Designing a minibinder against a pyridoxamine 5'-phosphate oxidase

A tryptophan marks this site on the pyridoxamine 5'-phosphate oxidase from Micromonospora, lying between a short, largely nonpolar helix and a set of strands that carries an arginine. All structures and binding outcomes here are computed predictions, and none comes from an experiment.

The target sequence is: MPGDRELLEEYVRAGRLMQLASVRADGSPMVGNLWYDPCFDPDLLRFVARHDHWRGGDGHQVGGHGAQGPGGGRVGGSIIAVPPDVRAGTVRGVTFTGTVRAVPQAAVPAAARAFLERWPGAEVAIDPDRLARHETPSRLYEVAVTEWVLFDERRFPNESQHVRAAARTA

The starting minibinder, 67 residues long, is: SLFDELSPNIQILVRLYRDAMGITTPPDELTAEQMVEILENIDDVFAPSDLEDEIEDAIERFKRLAS

Predicted complex (target, then binder):
């Protein structure tokens, strides 16, 4: 039987969009639907979003200025594992908590290319070099996951499994 | 179809969104209401300045068709 860590990575890779909750400048919550690229050990969720539009009030980006905004970079979210034909009783996925920050500029070209490997065709909207040079309003962000909660209606019908995230080590 | 009225680059983004959401409706069968939902989600995630105005124009056009 696969362990909780193995299932976690399977479900996160099987998902397509994540729902990412953050806090707007006025303190209210908001949720974005974001294409993501996962990385494990350390556990990171990378996404592209606009830095200049804080969604809802002054906050136009989910996580765009999370470290500098009222939530201190703290986010929560969920990922539902597909396939597209998931039926009642077979829903599986994760919820998570973590902190969001902009990917360091020097790392942006490589991280953006990895994102495009997961999302072929997205290069019509995402140019790694333009992202790195701030030639578009889009930025590459990453959530450093601090905890996962695994759910699987078939394997764990009445109980979620808590999994500690693999954090960056020294 | 409404899909055919989009530029090729936006058509690519619509196909990516459909794949991500598991939408099986053929692109040329998407309704104005479905297209607005898709384009609004794409606009929220991507902000390429070259496509932004076109996406917003398409959203407004399709909203009028759906009303």

At the start, the binder's first helix lies against that tryptophan, target W35, and the target helix from G121 to A125. Its second helix and the following loop reach the strands, and its third helix makes a salt bridge to target R50. Every swap is in the binder, and each design is built on, and compared with, the best design so far.

1. This design combines N41S, A47V and A58L. Binder N41 grazes target N33, A58 has no steady partner, and the loop residue A47 rests against target R50 and P137, its backbone hydrogen-bonded to S138. The result is expected to be a far weaker binder and is dropped. It has no reliable placement on the target. A branched valine may crowd the loop, though the three swaps cannot be separated.

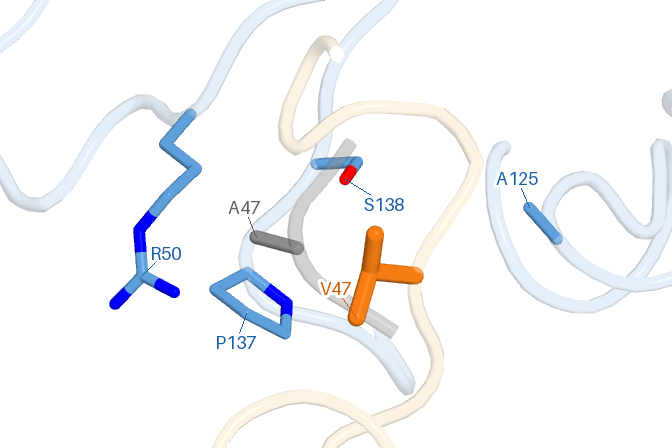
A47V laid onto the earlier design's pose, with the old side chain gray, the new one orange and target R50, P137 and S138 blue. Each close-up shows one of several predicted models, with close polar atoms joined by dashes; the description keeps to bonds found in a majority of the models.

2. Next come I12L, where the isoleucine touches target G121 and V124, and F46L, where the loop phenylalanine meets target W35, A125 and I126. A much weaker binder is expected, so the starting design stays. No convincing complex emerges. Both swaps preserve hydrophobicity, which suggests that shape matters at one or both positions.

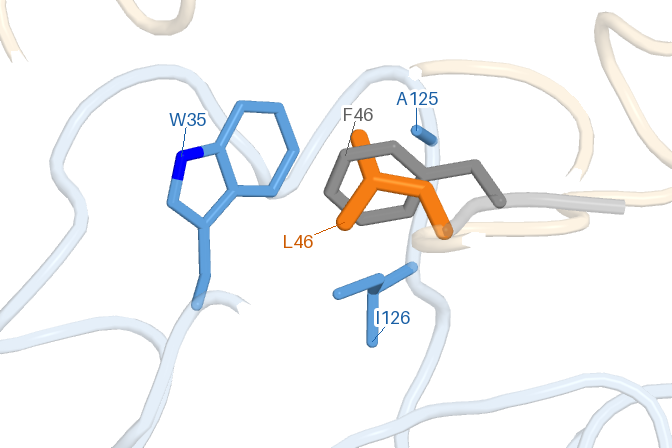
F46L beside target W35, A125 and I126.

3. L16R is paired with A47L. Binder L16 sits against target W35, G121 and A122, and A47 against target R50 and P137. This design is expected to bind far more weakly and is set aside. Its position is uncertain, but burying a charge in a nonpolar patch could be costly, as could enlarging the loop alanine.

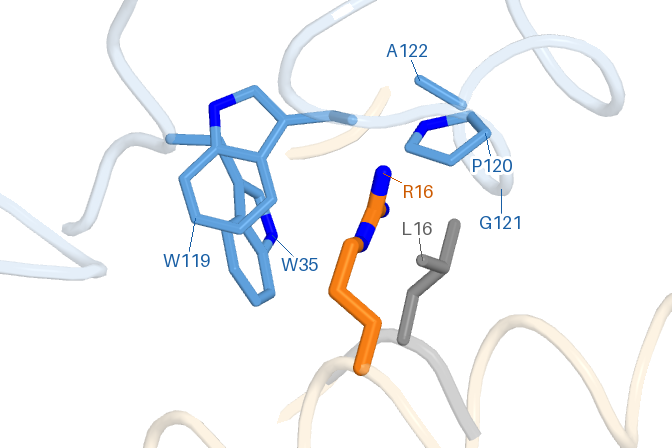
L16R with target W35, W119, G121 and A122.

4. L13I alters a first-helix contact with target V124 and A125, while A47E alters the contact with target R50 and P137. The expectation is a weaker binder, and neither swap is kept. Glutamate might seem a natural partner for the arginine, but there is no dependable pose to show such a pair or to single out either swap.

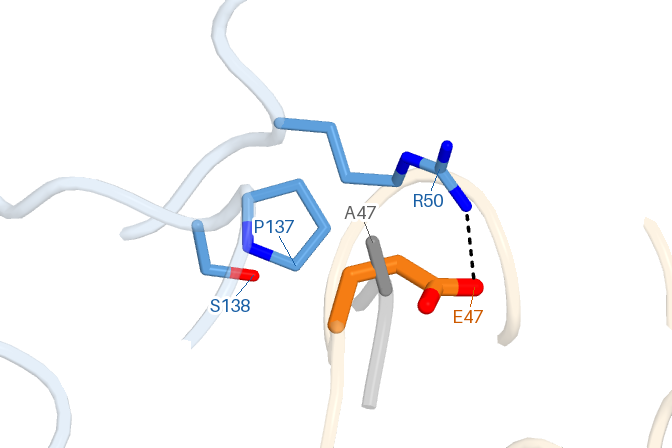
A47E near target R50, P137 and S138.

5. N9K and L16M both fall in the first helix, where the asparagine touches target V124 and the leucine target W35, G121 and A122. This is expected to be a stronger binder, and it becomes the best design so far. Both new residues keep those partners. The backbone of binder V45 gains a hydrogen bond to target S138, while contacts with target L34 and W119 are lost. Flexible methionine may fit the tryptophan better, but the lysine could also contribute.

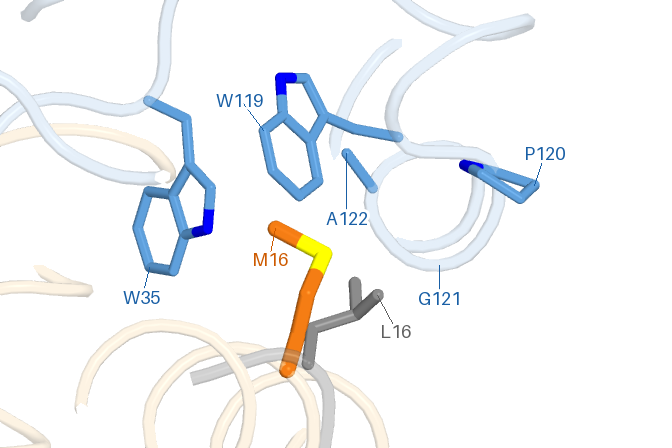
L16M among target W35, W119, G121 and A122.

6. I12V, V45Q and F46Y come together. Binder I12 touches target G121 and V124; V45, ending the second helix, meets target W35, V48 and S138; and F46 covers target W35, A122, A125 and I126. Stronger binding is expected, and all three are carried forward. The new valine keeps its predecessor's partners, the tyrosine trades target A122 for V48, and the glutamine lies on target L34 and hydrogen-bonds to the backbone of W35 and V48. Binder Y17 and N41 gain hydrogen bonds to target W35 and N33, respectively, although some other contacts lapse. An amide satisfying exposed backbone groups is one plausible source of the gain.

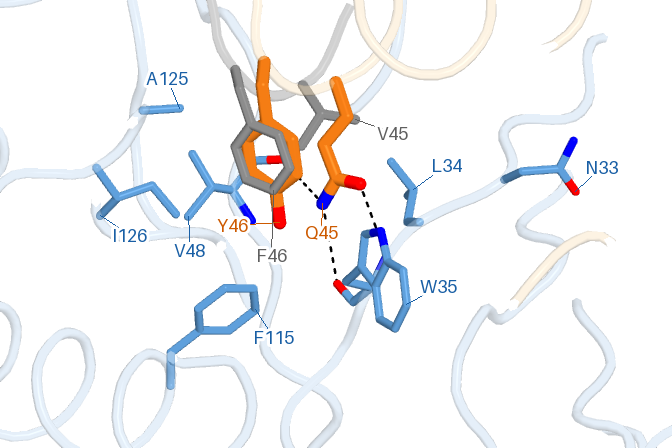
F46Y and V45Q with target L34, W35, V48, A125 and I126.

7. M21A shortens a first-helix residue that only brushes target L17, and Y46V removes the ring lying against target W35, V48, A125 and I126. The design is expected to be a far stronger binder and takes over as the best design so far. The alanine still skims L17, and the valine keeps only A125 and I126. Some hydrogen bonds go, but binder L13, M16 and Y17 gain packing against target A125, W119 and L17, respectively. Perhaps less bulk at one or both positions lets the first helix settle closer.

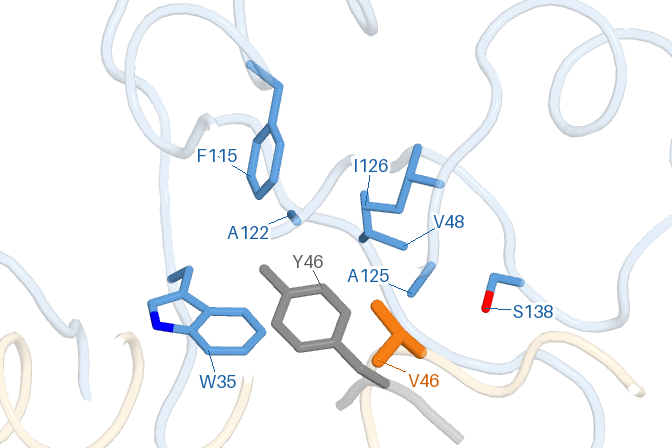
Y46V with target W35, V48, A125 and I126.

8. The swaps here are D44M and P48D. Binder D44, in the second helix, hydrogen-bonds to target H53 and pairs backbone to backbone with target R50, while the loop proline touches target A125. Expected binding is about the same, and the swaps are not kept. Methionine retains the backbone bond and exchanges H53 for target G32. The new aspartate makes little contact, but binder A47 gains a backbone bond to target A125, so gains and losses may cancel.

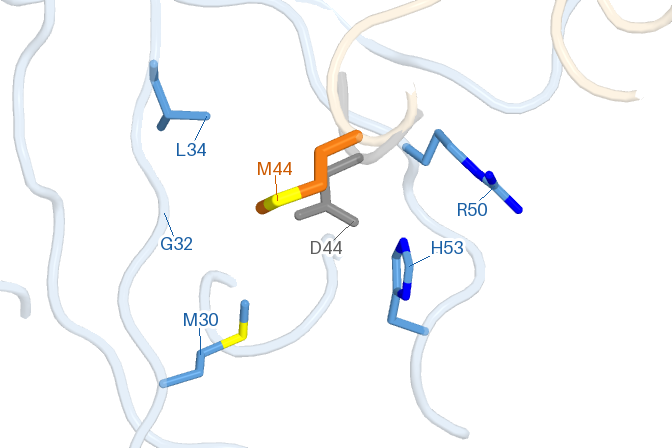
D44M near target G32, R50 and H53.

9. L13M accompanies two third-helix swaps, D53T and E56R. Binder L13 touches target V124 and A125, D53 has no regular contact, and E56 forms a salt bridge with target R50. The prediction is a far weaker binder, which is discarded. Methionine keeps the leucine's partners and threonine stays free. The new arginine hydrogen-bonds to target H53 but sits close to R50, making charge repulsion the likeliest explanation.

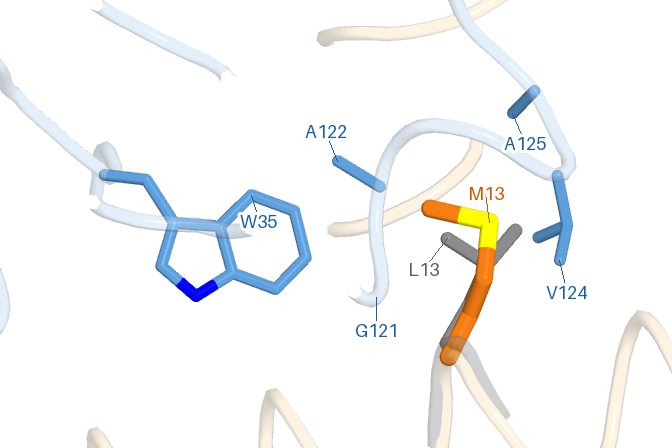
L13M beside target W35, V124 and A125.

10. P48D is now joined by E52F, replacing the proline on target A125 and a third-helix glutamate paired with target R50. Little change in binding is expected, so the best design so far stands. Phenylalanine lies against target R50 and H53, and the loop again gains a backbone bond to A125. These contacts may offset the salt bridges lost from binder E52 and D43.

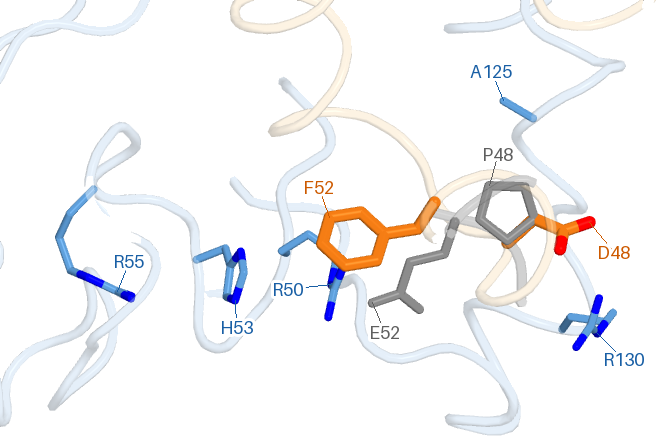
E52F and P48D with target R50, H53, A125 and R130.

11. D43A, D44Q and E52F replace three acidic residues. Binder D43 and E52 form salt bridges with target R50, and D44 engages that arginine's backbone and target H53. This design is expected to be a weaker binder and is left behind. Neither alanine nor phenylalanine finds a steady partner, glutamine turns to the backbone of target N33, and binder E56 also loses its salt bridge. Stripping so much charge pairing from R50 is probably more than the interface can absorb.

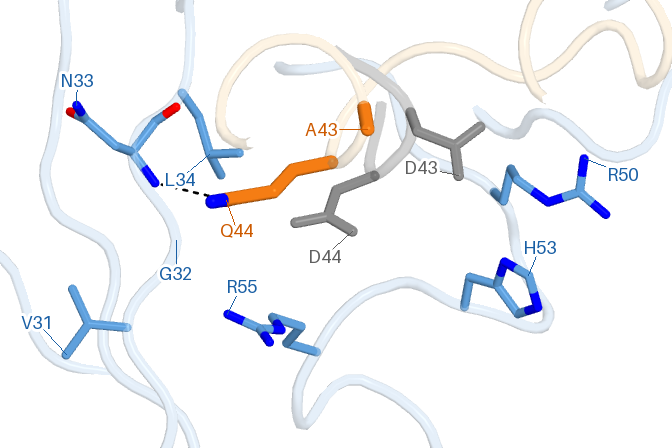
D44Q and D43A near target N33, R50 and H53.

12. S49E, in the loop, and E60A, in the third helix, change residues with no consistent target contact. The design is expected to bind about as well as before and is not adopted. The alanine remains free, while the glutamate forms a salt bridge with target R130. An exposed ion pair at the rim may barely repay the cost of shedding water.

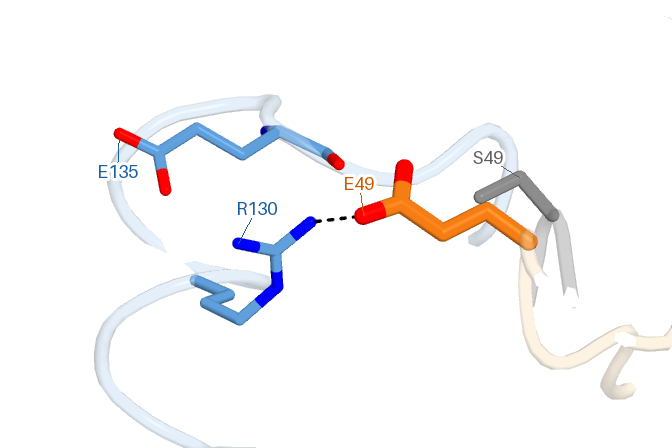
S49E with target R130 and E135.

13. R15E reverses a first-helix charge that has no steady partner, and V46I enlarges the residue on target A125 and I126. Expected binding is essentially unchanged, and the best design so far stays. The glutamate finds no partner either. Isoleucine additionally reaches target W35, but binder L13 loses target A125, which looks like an even trade.

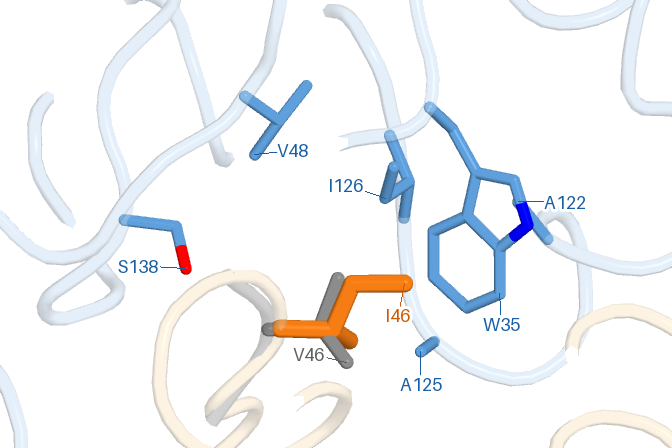
V46I beside target W35, A125 and I126.

14. This design carries Q45N, A47R and D53S. Binder Q45 lies on target L34 and W35 and hydrogen-bonds to the backbone of N33 and W35, A47 touches target R50 and P137, and binder D53 is free. A far weaker binder is expected, and the swaps are dropped. No trustworthy pose results. Asparagine may be too short to reach the backbone, and arginine would bring bulk and like charge next to R50.

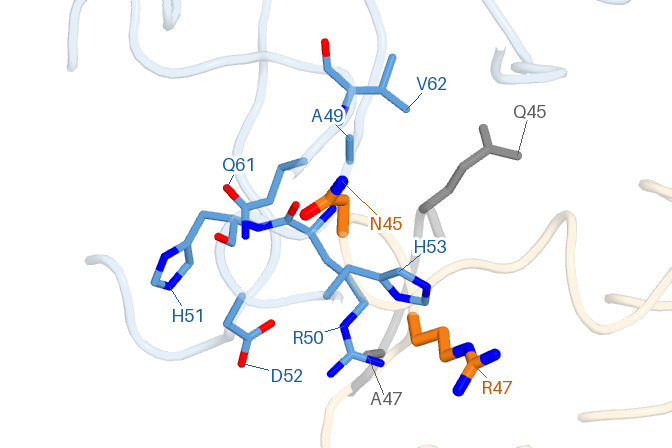
Q45N and A47R laid onto the earlier design's pose, near target A49, R50 and H53.

15. M16Q and A20G alter the first helix, where the methionine contacts target W35, W119, G121 and A122, and the alanine target L17 and W119. Binding is expected to be much weaker, so neither is retained. The binder cannot be placed with confidence. A polar amide probably suits this aromatic patch poorly, and glycine both removes a methyl group and tends to loosen helices.

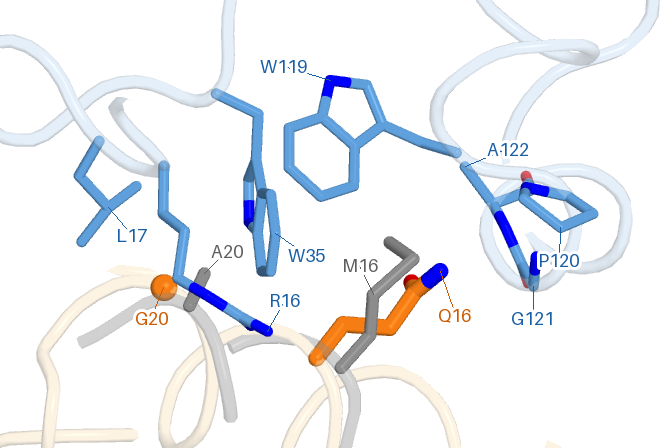
M16Q and A20G with target L17, W35, W119 and A122.

16. K9N restores the original residue beside target V124, and Q45S shortens the glutamine that bonds to the backbone of target N33 and W35. The pair is expected to make a far weaker binder and is not carried forward. The bound arrangement is unresolved. Since the starting design docks with asparagine at binder position 9, suspicion falls on serine, which has neither glutamine's reach nor valine's nonpolar surface.

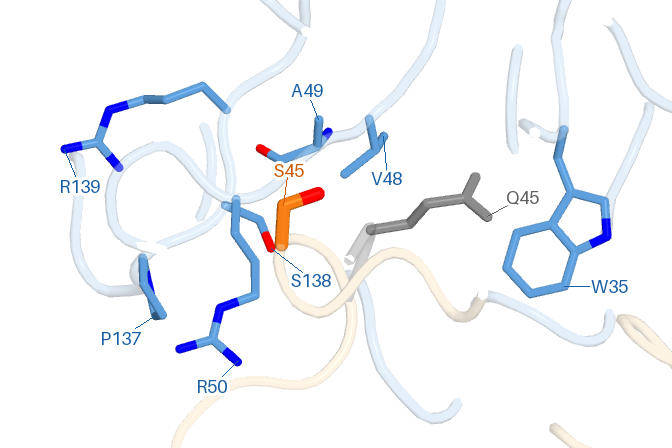
Q45S laid onto the earlier design's pose, with target W35, V48, R50 and S138.

17. K9E reverses the charge beside target V124, and E56Y replaces a glutamate paired with target R50. The design is expected to be a weaker binder and is set aside. The new glutamate still touches V124, while the tyrosine lies against target R55. Binder D43 also loses its salt bridge, so reduced pairing with R50 is a likely cause, though the charge reversal may share the blame.

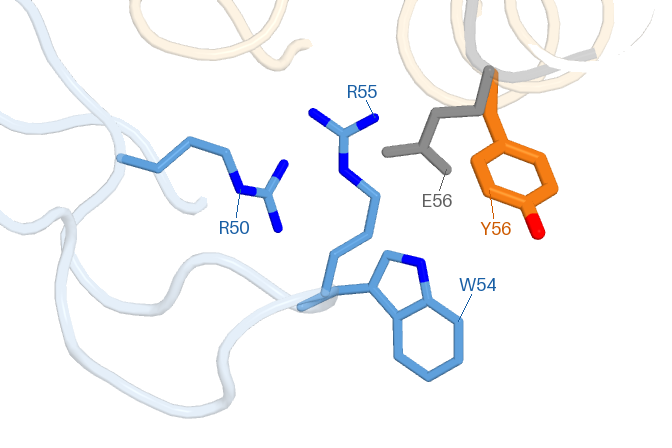
E56Y near target R50, W54 and R55.

The best design overall is design 7, which is expected to be a far stronger binder than the start and has a confidently predicted interface. It carries N9K, I12V, L16M, M21A, V45Q and F46V, the last reached by way of tyrosine.

Its sequence is: SLFDELSPKIQVLVRMYRDAAGITTPPDELTAEQMVEILENIDDQVAPSDLEDEIEDAIERFKRLAS

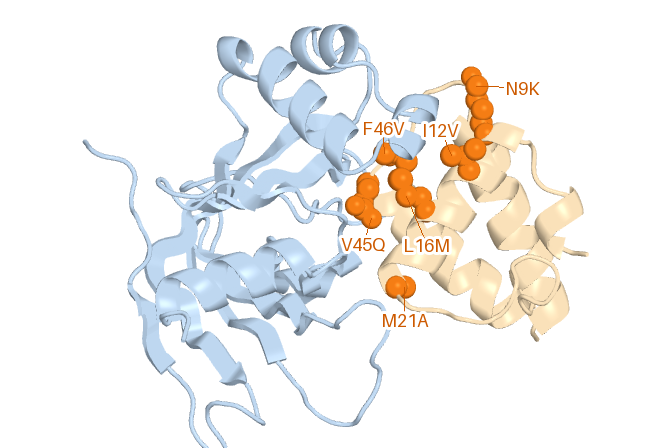
The whole final complex, with the target pale blue, the binder pale orange and side chains that differ from the start as orange spheres.

The predictions favor a largely nonpolar face on the binder's first helix. Methionine at 16 lies against target W35 and W119, binder Y17 and A20 cover target L17, and binder K9, V12 and L13 gather around target V124. At binder position 45 they favor glutamine, which is long enough to hydrogen-bond to the target backbone beside the tryptophan. In the binder's loop, valine or isoleucine suits position 46, against target A125 and I126, and alanine is the safest choice at 47, since every design replacing it is predicted to bind more weakly. Around target R50 they favor acidic side chains at binder positions 43, 52 and 56, although some of that pairing appears exchangeable for other contacts.

The predictions argue against polar or charged residues at binder position 16, glycine at 20, short polar residues at 45, bulk at 47 and positive charge near target R50, and they show no clear benefit from an extra salt bridge at the rim. Because the swaps always come in groups, each of these preferences is an inference from the combined pattern.